Interviewer: The target is a four helix bundle protein from the Patescibacteria group: MAESYKNLKIWNDSINLTVDIYSLTKKFPKDEIFGTVSQLRRAVVSISSNIAEGSSRPSKKDYTRFIDISIGSLHEVENLLEITYKLEYISKNDYVKLMGDIQKLGVSIGGFRKYLMKP

The starting nanobody, numbered sequentially along its chain, is: QVQLQESGGGLVQAGGSLRLSCAASGRTSGIFLMGWFRQAPGKEREFVAAINLIDGDTYDADSVKGRFAISRDNAKNTVYLQMNSLKPEDTAVYYCAALADDRPGGRTTQKLYWGQGTQVTVSS

Folding the sequences together gives this model.
């Protein structure tokens, strides 16, 4: 029962997004390793990390707190993708795909949060 | 706070070698990336090399590839820049940089720290 977070769609989708962000950021200018590369990678890892950590908590109320952190981290990824697209580090095709993936993940995490809030 | 202290700079003839050190002190537990930038007179600061302290991966600017190597000690609070086959265009102030996580509340916030710099002068 406890360690079943790997069966959650939101966790699996966040891992896939993380892999995609790591692949994307390998193409960024080398001097961005201290800038947008590190910021994007840390934000996207935080999404899945907080989904996993929250699952170990004994109450749905506690889990919801971690899910809210994941939502904030997803918004940070979205913001950084916008910045890096305007800096021309990302192709239009990659930007459109990833923004679509982020939107779908956001809807899914929101639905899971609503489930956790049920009496 | 994190403090960074560079050492090992100096005057060297072209073709020679120097080894720079950067020691981190203070709240170092969150540092995950360390590296070097340099700034020549009248030029912008430029990236030289970095090492990820979690997995050991290294990154080099094309201008120093094959000549400079970044490494770390086992304590993960000191990084080294081995500079070989030095050229006059390598003359610059070399700055250590560290990127650290600083997180109350579960979300990662990153902070960039700079050293004071150490002068490297390569004479022809």
């Amino acid at each position: 029962m406890a360690e079943s977070y790997k069966n959650l769609k939101i966790w699996n989708d966040s891992i896939n997004l993380t892999v995609d962000i790591y692949s994307l950021t390998k193409k960024f200018p080398k001097d961005e390793i201290f800038g947008t590369v590190s910021q994007l990678r840390r934000a996207v890892v935080s999404i899945s990390s907080n989904i996993a950590e929250g699952s170990s908590r004994p109450s749905k109320k506690d889990y919801t707190r971690f899910i809210d952190i994941s939502i904030g981290s997803l918004h940070e990824v979205e913001n950084l993708l916008e910045i890096t697209y305007k800096l021309e580090y990302i192709s239009k095709n990659d930007y459109v795909k990833l923004m679509g993936d982020i939107q779908k993940l956001g809807v899914s995490i929101g639905g899971f949060r609503k489930y956790l809030m049920k009496p | 706070q994190v403090q960074l202290q560079e050492s090992g700079g100096g005057l060297v003839q072209a073709g020679g070698s120097l080894r720079l050190s950067c020691a981190a002190s203070g709240r170092t537990s969150g540092i995950f990336l360390m590296g070097w930038f340099r700034q020549a007179p009248g030029k912008e600061r430029e990236f030289v090399a970095a090492i990820n302290l979690i997995d050991g991966d290294t990154y080099d600017a094309d201008s120093v590839k094959g000549r400079f190597a970044i490494s770390r000690d086992n304590a993960k609070n000191t990084v080294y820049l081995q500079m070989n086959s030095l050229k006059p265009e390598d003359t610059a102030v070399y700055y250590c940089a560290a990127l650290a996580d600083d997180r109350p509340g579960g979300r990662t916030t990153q902070k960039l720290y700079w050293g004071q710099g150490t002068q490297v002068t390569v004479s022809s």

Designer: Every structure and binding effect here is computed, not measured.

Interviewer: Take Tyr59Phe+Gly106Tyr. The binder's Tyr59, in CDR2, rests against target Ile33, while Gly106, in CDR3, grazes target Ser46, Asn50 and Ile69. Is this variant predicted to strengthen or weaken binding?

Designer: Neither; predicted binding stays about the same. Phe59 keeps the Ile33 contact, and Tyr106 lies against target Phe66 and Ile69 without evident benefit. The starting sequence remains the working design.

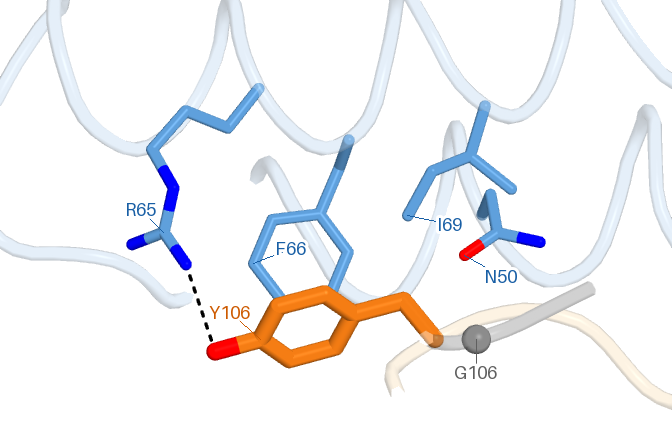
Gly106Tyr, with the old residue gray, the new side chain orange, and target Asn50, Arg65, Phe66 and Ile69 blue. Dashes in these pictures mark polar contacts in a single prediction; the text goes by what most predictions agree on, which may be fewer bonds.

Interviewer: Binder Gly35, in CDR1, just reaches target Phe34, and Leu99, in CDR3, presses against it. Does Gly35Asn+Leu99Arg damage the interface?

Designer: Yes, binding likely suffers badly, and no reliable bound arrangement emerges. Larger, polar groups may be unwelcome around that aromatic ring, though the blame can't be divided.

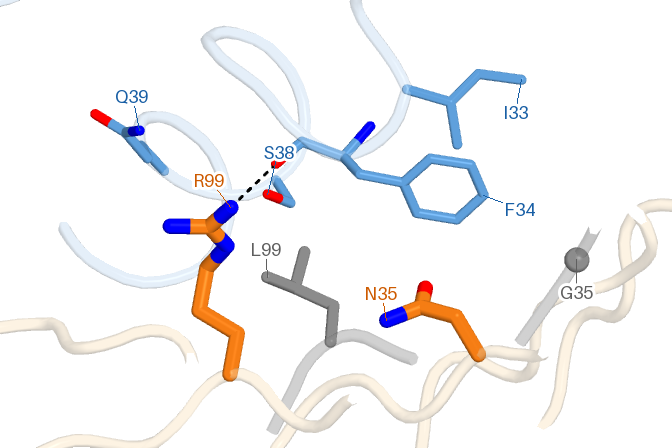
Gly35Asn+Leu99Arg, with target Ile33, Phe34, Ser38 and Gln39.

Interviewer: Leu112, in CDR3, also lies against target Phe34. Is Leu112Phe likely to gain or lose affinity?

Designer: Likely neither. Phe112 keeps that contact, and binder Asp101 now packs against target Arg42. Either hydrophobic side chain seems to serve, and leucine stays.

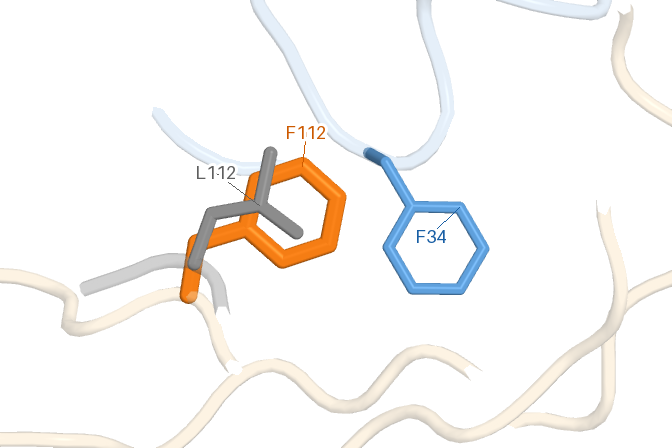
Leu112Phe, with target Phe34.

Interviewer: What is the binding outcome of Tyr59Ala, which removes the binder ring resting on target Ile33?

Designer: No meaningful shift is predicted. Alanine only brushes Ile33, suggesting that the ring contributes little. The working design keeps tyrosine.

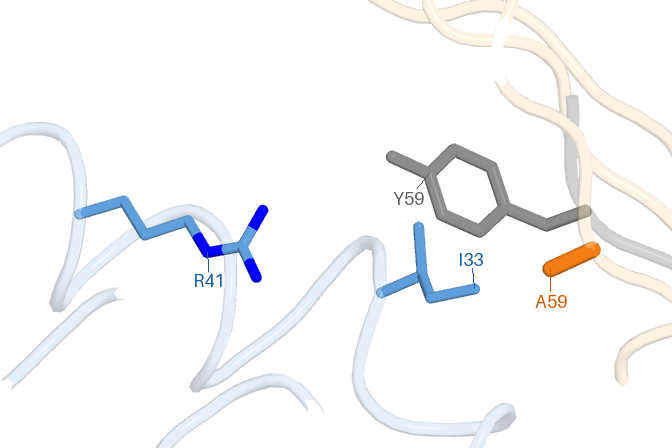
Tyr59Ala, with target Ile33 and Arg41.

Interviewer: Asp101, in CDR3, forms a salt bridge with target Arg42. Is Asp101Asn a downgrade?

Designer: No, it is a predicted upgrade, and it joins the working design. The neutral asparagine hardly reaches Arg42, and binder Gln110 stops packing against target Gln39. These losses don't explain the gain.

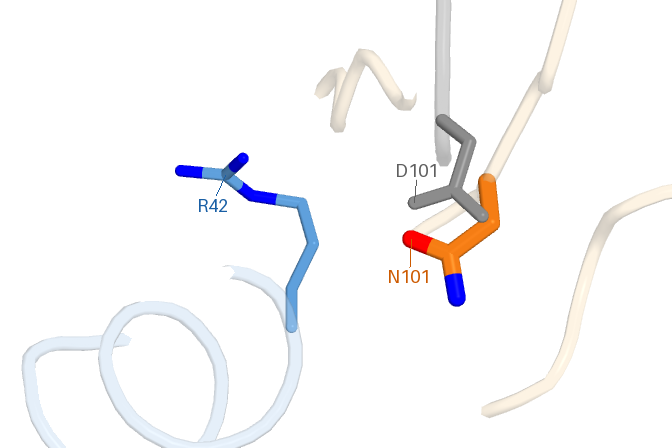
Asp101Asn, with target Arg42.

Interviewer: Leu99Asn changes a CDR3 residue that presses on target Phe34. Is the variant a tighter or looser binder than the new working design?

Designer: Looser, by prediction, so leucine stays. Asn99 still meets Phe34 and adds a hydrogen bond to target Ser38, which binder Phe32 now touches too. Those additions probably can't replace a hydrophobic partner for the ring.

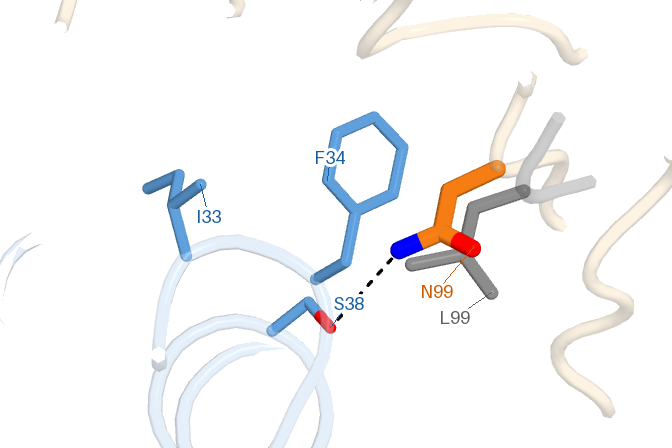
Leu99Asn, with target Ile33, Phe34 and Ser38.

Interviewer: In the working design, Arg107 of CDR3 leans on target Ile69. Is Arg107Ile predicted to strengthen or weaken binding?

Designer: Neither; predicted binding is much the same, so arginine stays. Isoleucine also leans on Ile69, and binder Arg103 gains a hydrogen bond to target Asn50, with no net benefit.

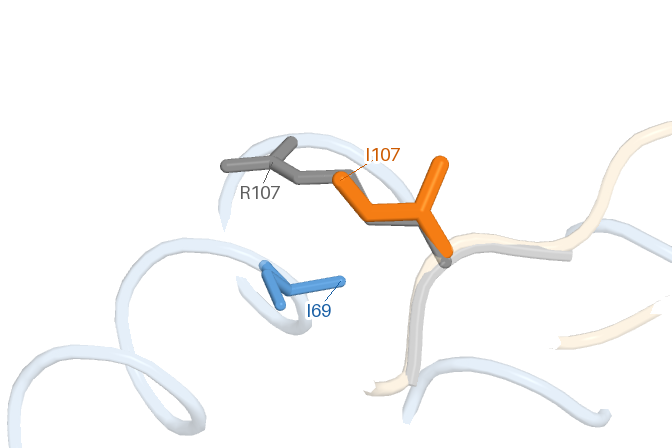
Arg107Ile, with target Ile69.

Interviewer: Ala100Ser+Arg107Ile pairs that substitution beside target Ile69 with one at a CDR3 position lacking any stable target contact. Does it harm the interface?

Designer: No, it likely benefits binding, and both substitutions carry forward. Ile107 again meets Ile69, binder Arg103 again bonds to target Asn50, and Ser100 finds no lasting partner on the target. Since Arg107Ile alone is neutral, serine appears to make the difference, at least alongside Ile107, perhaps by influencing the loop's shape.

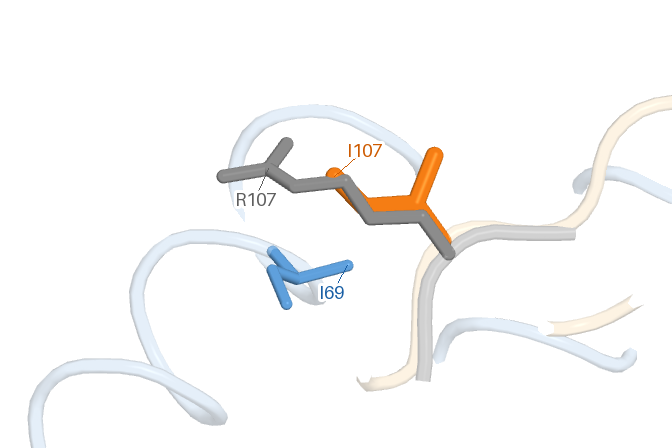
Arg107Ile in the paired variant, with target Ile69.

Interviewer: Pro104, also in CDR3, has no consistent contact with the target. What is the outcome of Pro104Tyr?

Designer: A predicted improvement, which the working design takes on. Tyrosine has no consistent contact either, so contacts offer no explanation. Replacing proline might let the backbone settle more favorably.

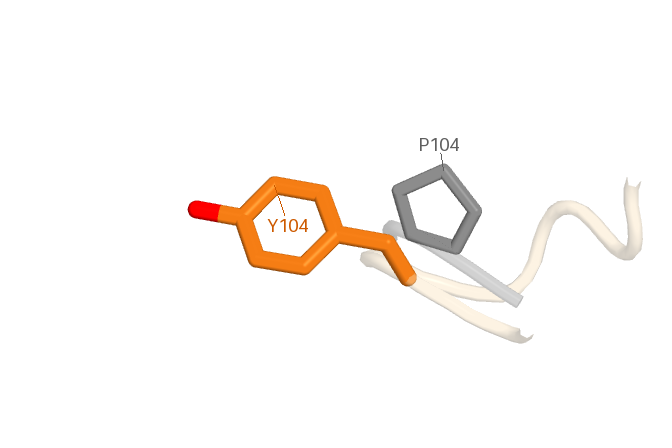
Pro104Tyr, with no target residue near enough to draw.

Interviewer: Ile54 and Asp57, in CDR2, don't steadily engage the target. Should Ile54Val+Asp57Thr count as a downgrade?

Designer: No, it is essentially a lateral move in the predictions, and isn't adopted. The new residues don't engage it either, which may be why so little changes.

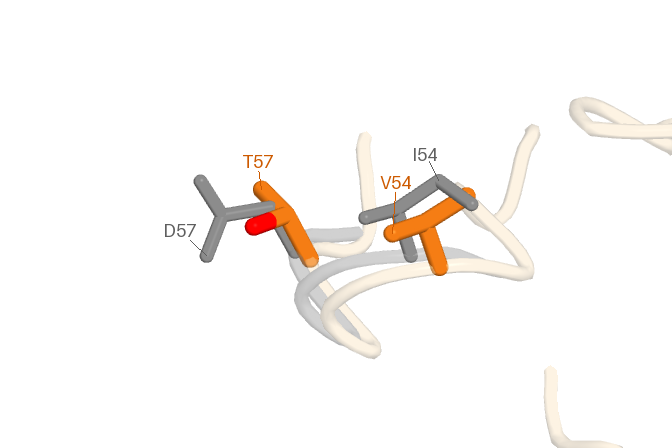
Ile54Val+Asp57Thr, with no target residue close enough to show.

Interviewer: Binder Gly35 lightly touches target Phe34. Is the Gly35Arg variant tighter or looser?

Designer: It is expected to be far looser, with no dependable placement on the target. Both variants that enlarge this glycine fare badly, suggesting that Phe34 needs the space it leaves.

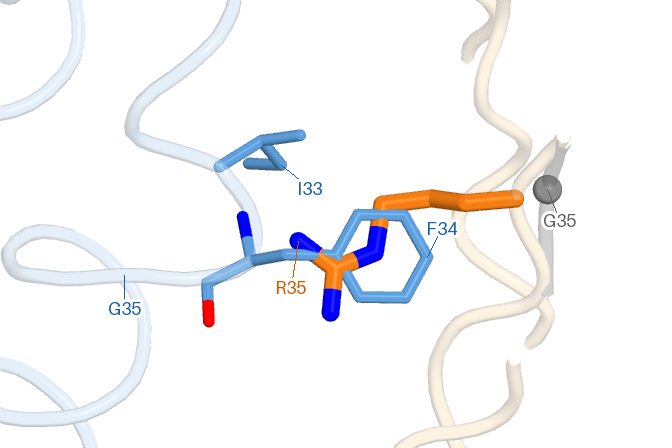
Binder Gly35Arg laid onto the earlier design's pose, with the target's Ile33, Phe34 and Gly35.

Interviewer: The backbone of binder Gly106 now hydrogen-bonds to target Asn50. Is Gly106Ile predicted to strengthen or weaken binding?

Designer: It is predicted to weaken it greatly. Isoleucine reaches target Phe66 and Ile69, but the backbone bond disappears. Binder Arg103 and Gln110 also lose their hydrogen bonds to target Asn50 and Ser38, respectively, and binder Thr108 stops packing against target Arg42. A branched side chain may push the loop out of position.

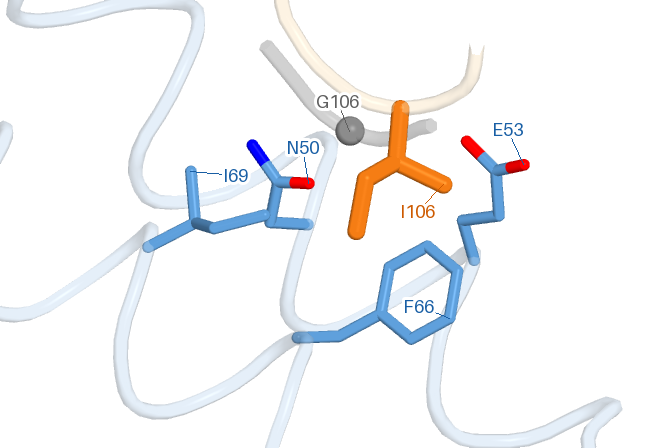
Gly106Ile, with target Asn50, Glu53, Phe66 and Ile69.

Interviewer: Its CDR3 neighbor Gly105 skims target Arg65, Phe66 and Ile69. Does Gly105Ser damage the interface?

Designer: No, binding likely holds. Serine skims the same residues, so there seems to be room for a small side chain but no reward. Glycine stays.

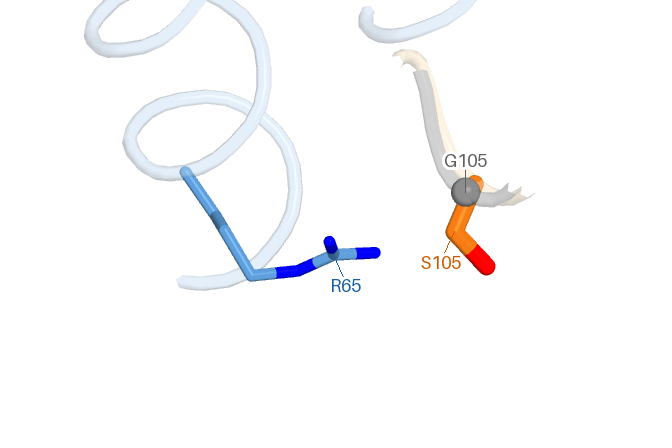
Gly105Ser, with target Arg65.

Interviewer: Ala97, at the base of CDR3, sits against target Phe34. Is Ala97Phe likely to gain or lose affinity?

Designer: It is likely to lose a great deal, and the complex can't be modelled with confidence. The added ring probably takes up space that Phe34 needs.

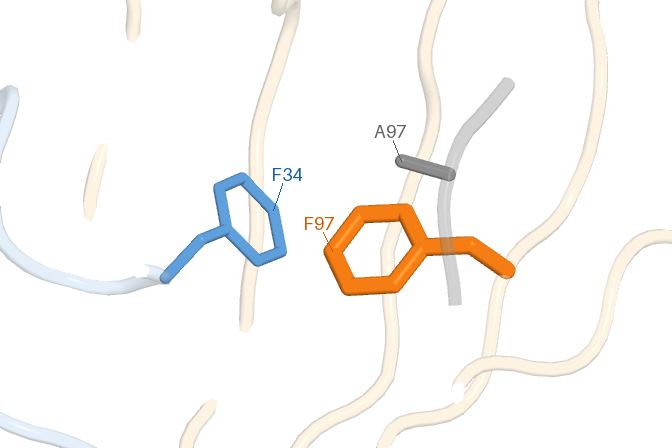
Ala97Phe, with target Phe34.

Interviewer: Thr108, in CDR3, rests on target Arg42. What comes of Thr108Leu?

Designer: A reduction in predicted binding. Leucine touches target Arg42 and Ser46, and its backbone hydrogen-bonds to Arg42, but binder Arg103 loses its bond to target Asn50. The extra bulk may shift the loop at a cost greater than the local gain.

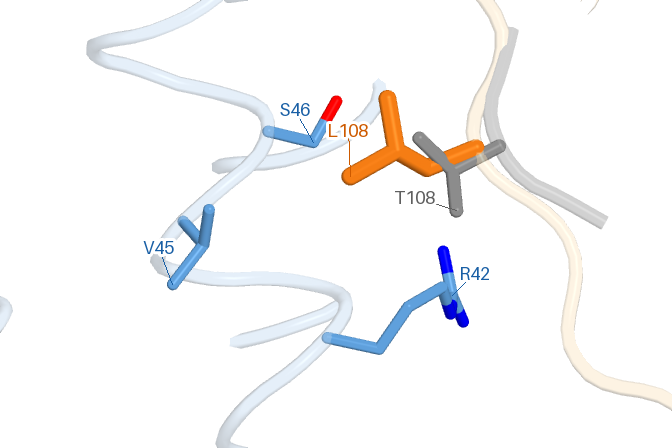
Thr108Leu, with target Arg42, Val45 and Ser46.

Interviewer: Ala50Ile+Thr108Ser alters that same partner of target Arg42, plus a CDR2 alanine touching target Phe34. Is it a downgrade?

Designer: Yes, a predicted downgrade. Ile50 contacts target Ile33 and Phe34, and Ser108 stays against Arg42, adding backbone and side-chain hydrogen bonds. However, binder framework residue Phe47 loses Ile33 and Phe34, and binder Asp62 loses its salt bridge to target Lys30. Isoleucine may crowd Phe47 away, but neither substitution is tested alone.

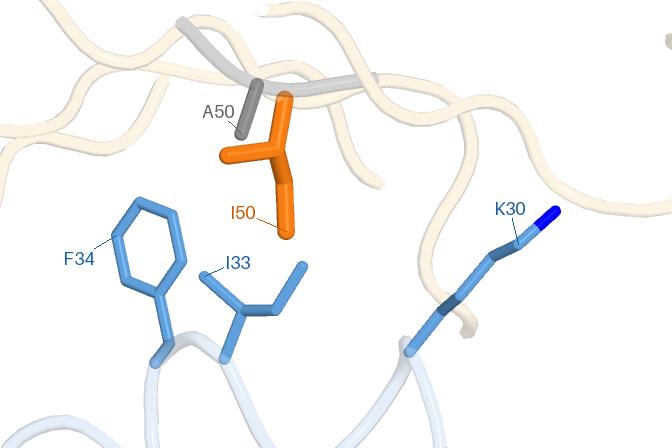
Ala50Ile, with target Lys30, Ile33 and Phe34.

Interviewer: Gly106Gln replaces the binder glycine whose backbone bonds to target Asn50. Tighter or looser?

Designer: Much looser, as modelled. Glutamine lies against target Phe66 and Ile69, and binder Thr108 gains a backbone bond to target Arg42, but both position 106 and binder Arg103 lose their bonds to Asn50. Glycine probably suits this loop arrangement. The earlier tyrosine may be tolerated because the starting design has no such bonds to lose.

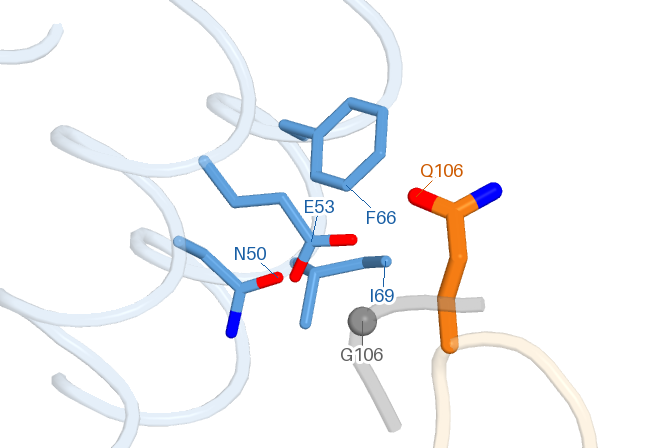
Gly106Gln, with target Asn50, Glu53, Phe66 and Ile69.

Interviewer: Binder Ala50 sits against target Phe34, and binder Asn101 just grazes target Arg42. Is Ala50Asp+Asn101Phe predicted to strengthen or weaken binding?

Designer: It is predicted to weaken it severely, leaving no trustworthy bound structure. Burying a charge beside Phe34 is a plausible cause, though Phe101 could contribute.

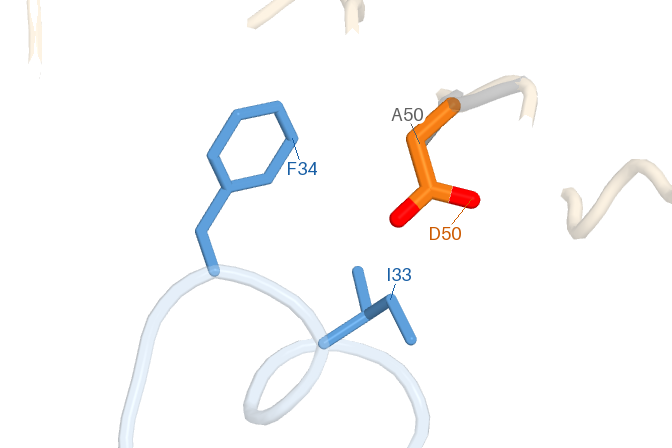
Ala50Asp laid onto the earlier design's pose, with target Ile33 and Phe34.

Interviewer: Which design comes out best overall?

Designer: The one carrying Ala100Ser+Asp101Asn+Pro104Tyr+Arg107Ile. It is predicted to bind far better than the start, with a confidently modelled interface. Its sequence is: QVQLQESGGGLVQAGGSLRLSCAASGRTSGIFLMGWFRQAPGKEREFVAAINLIDGDTYDADSVKGRFAISRDNAKNTVYLQMNSLKPEDTAVYYCAALSNDRYGGITTQKLYWGQGTQVTVSS

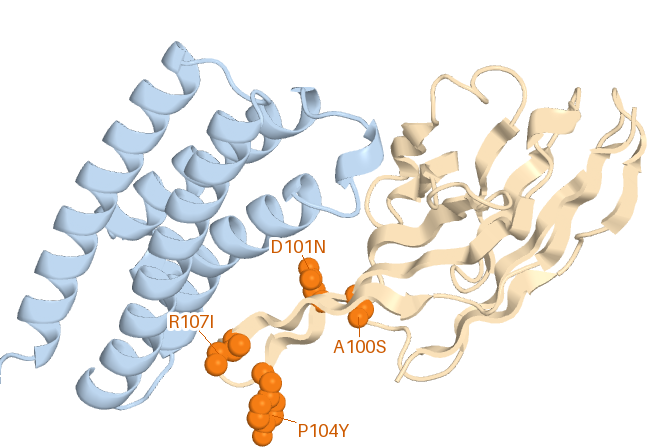
The whole final complex, with the target pale blue, the binder pale orange, and side chains that differ from the start as orange spheres.

Interviewer: What does this target want from a binder?

Designer: The predictions favor a hydrophobic pocket for target Phe34, lined by binder Leu33, Phe37, Phe47, Leu99 and Leu112, with small Gly35, Ala50 and Ala97 leaving room for the ring. Position 112 also accepts phenylalanine, and nearby position 59 is forgiving. At the edge, binder Asp62 and the backbone of Asp60 hold target Lys30.

They also favor a polar network along CDR3. Binder Arg103 pairs with target Glu53 and, like the backbone of binder Gly106, bonds to target Asn50. Binder Thr108 rests on target Arg42, and binder Gln110 bonds to target Ser38. The predicted gains come from Asn101, Tyr104 and Ser100 alongside Ile107, which have little direct contact in the final complex and may work through loop shape.

The predictions argue against bulk at the pocket's small residues, polar or charged groups inside it, and replacing Gly106 once the Asn50 bonds are in place. They also disfavor new local contacts that cost the binder its existing ones.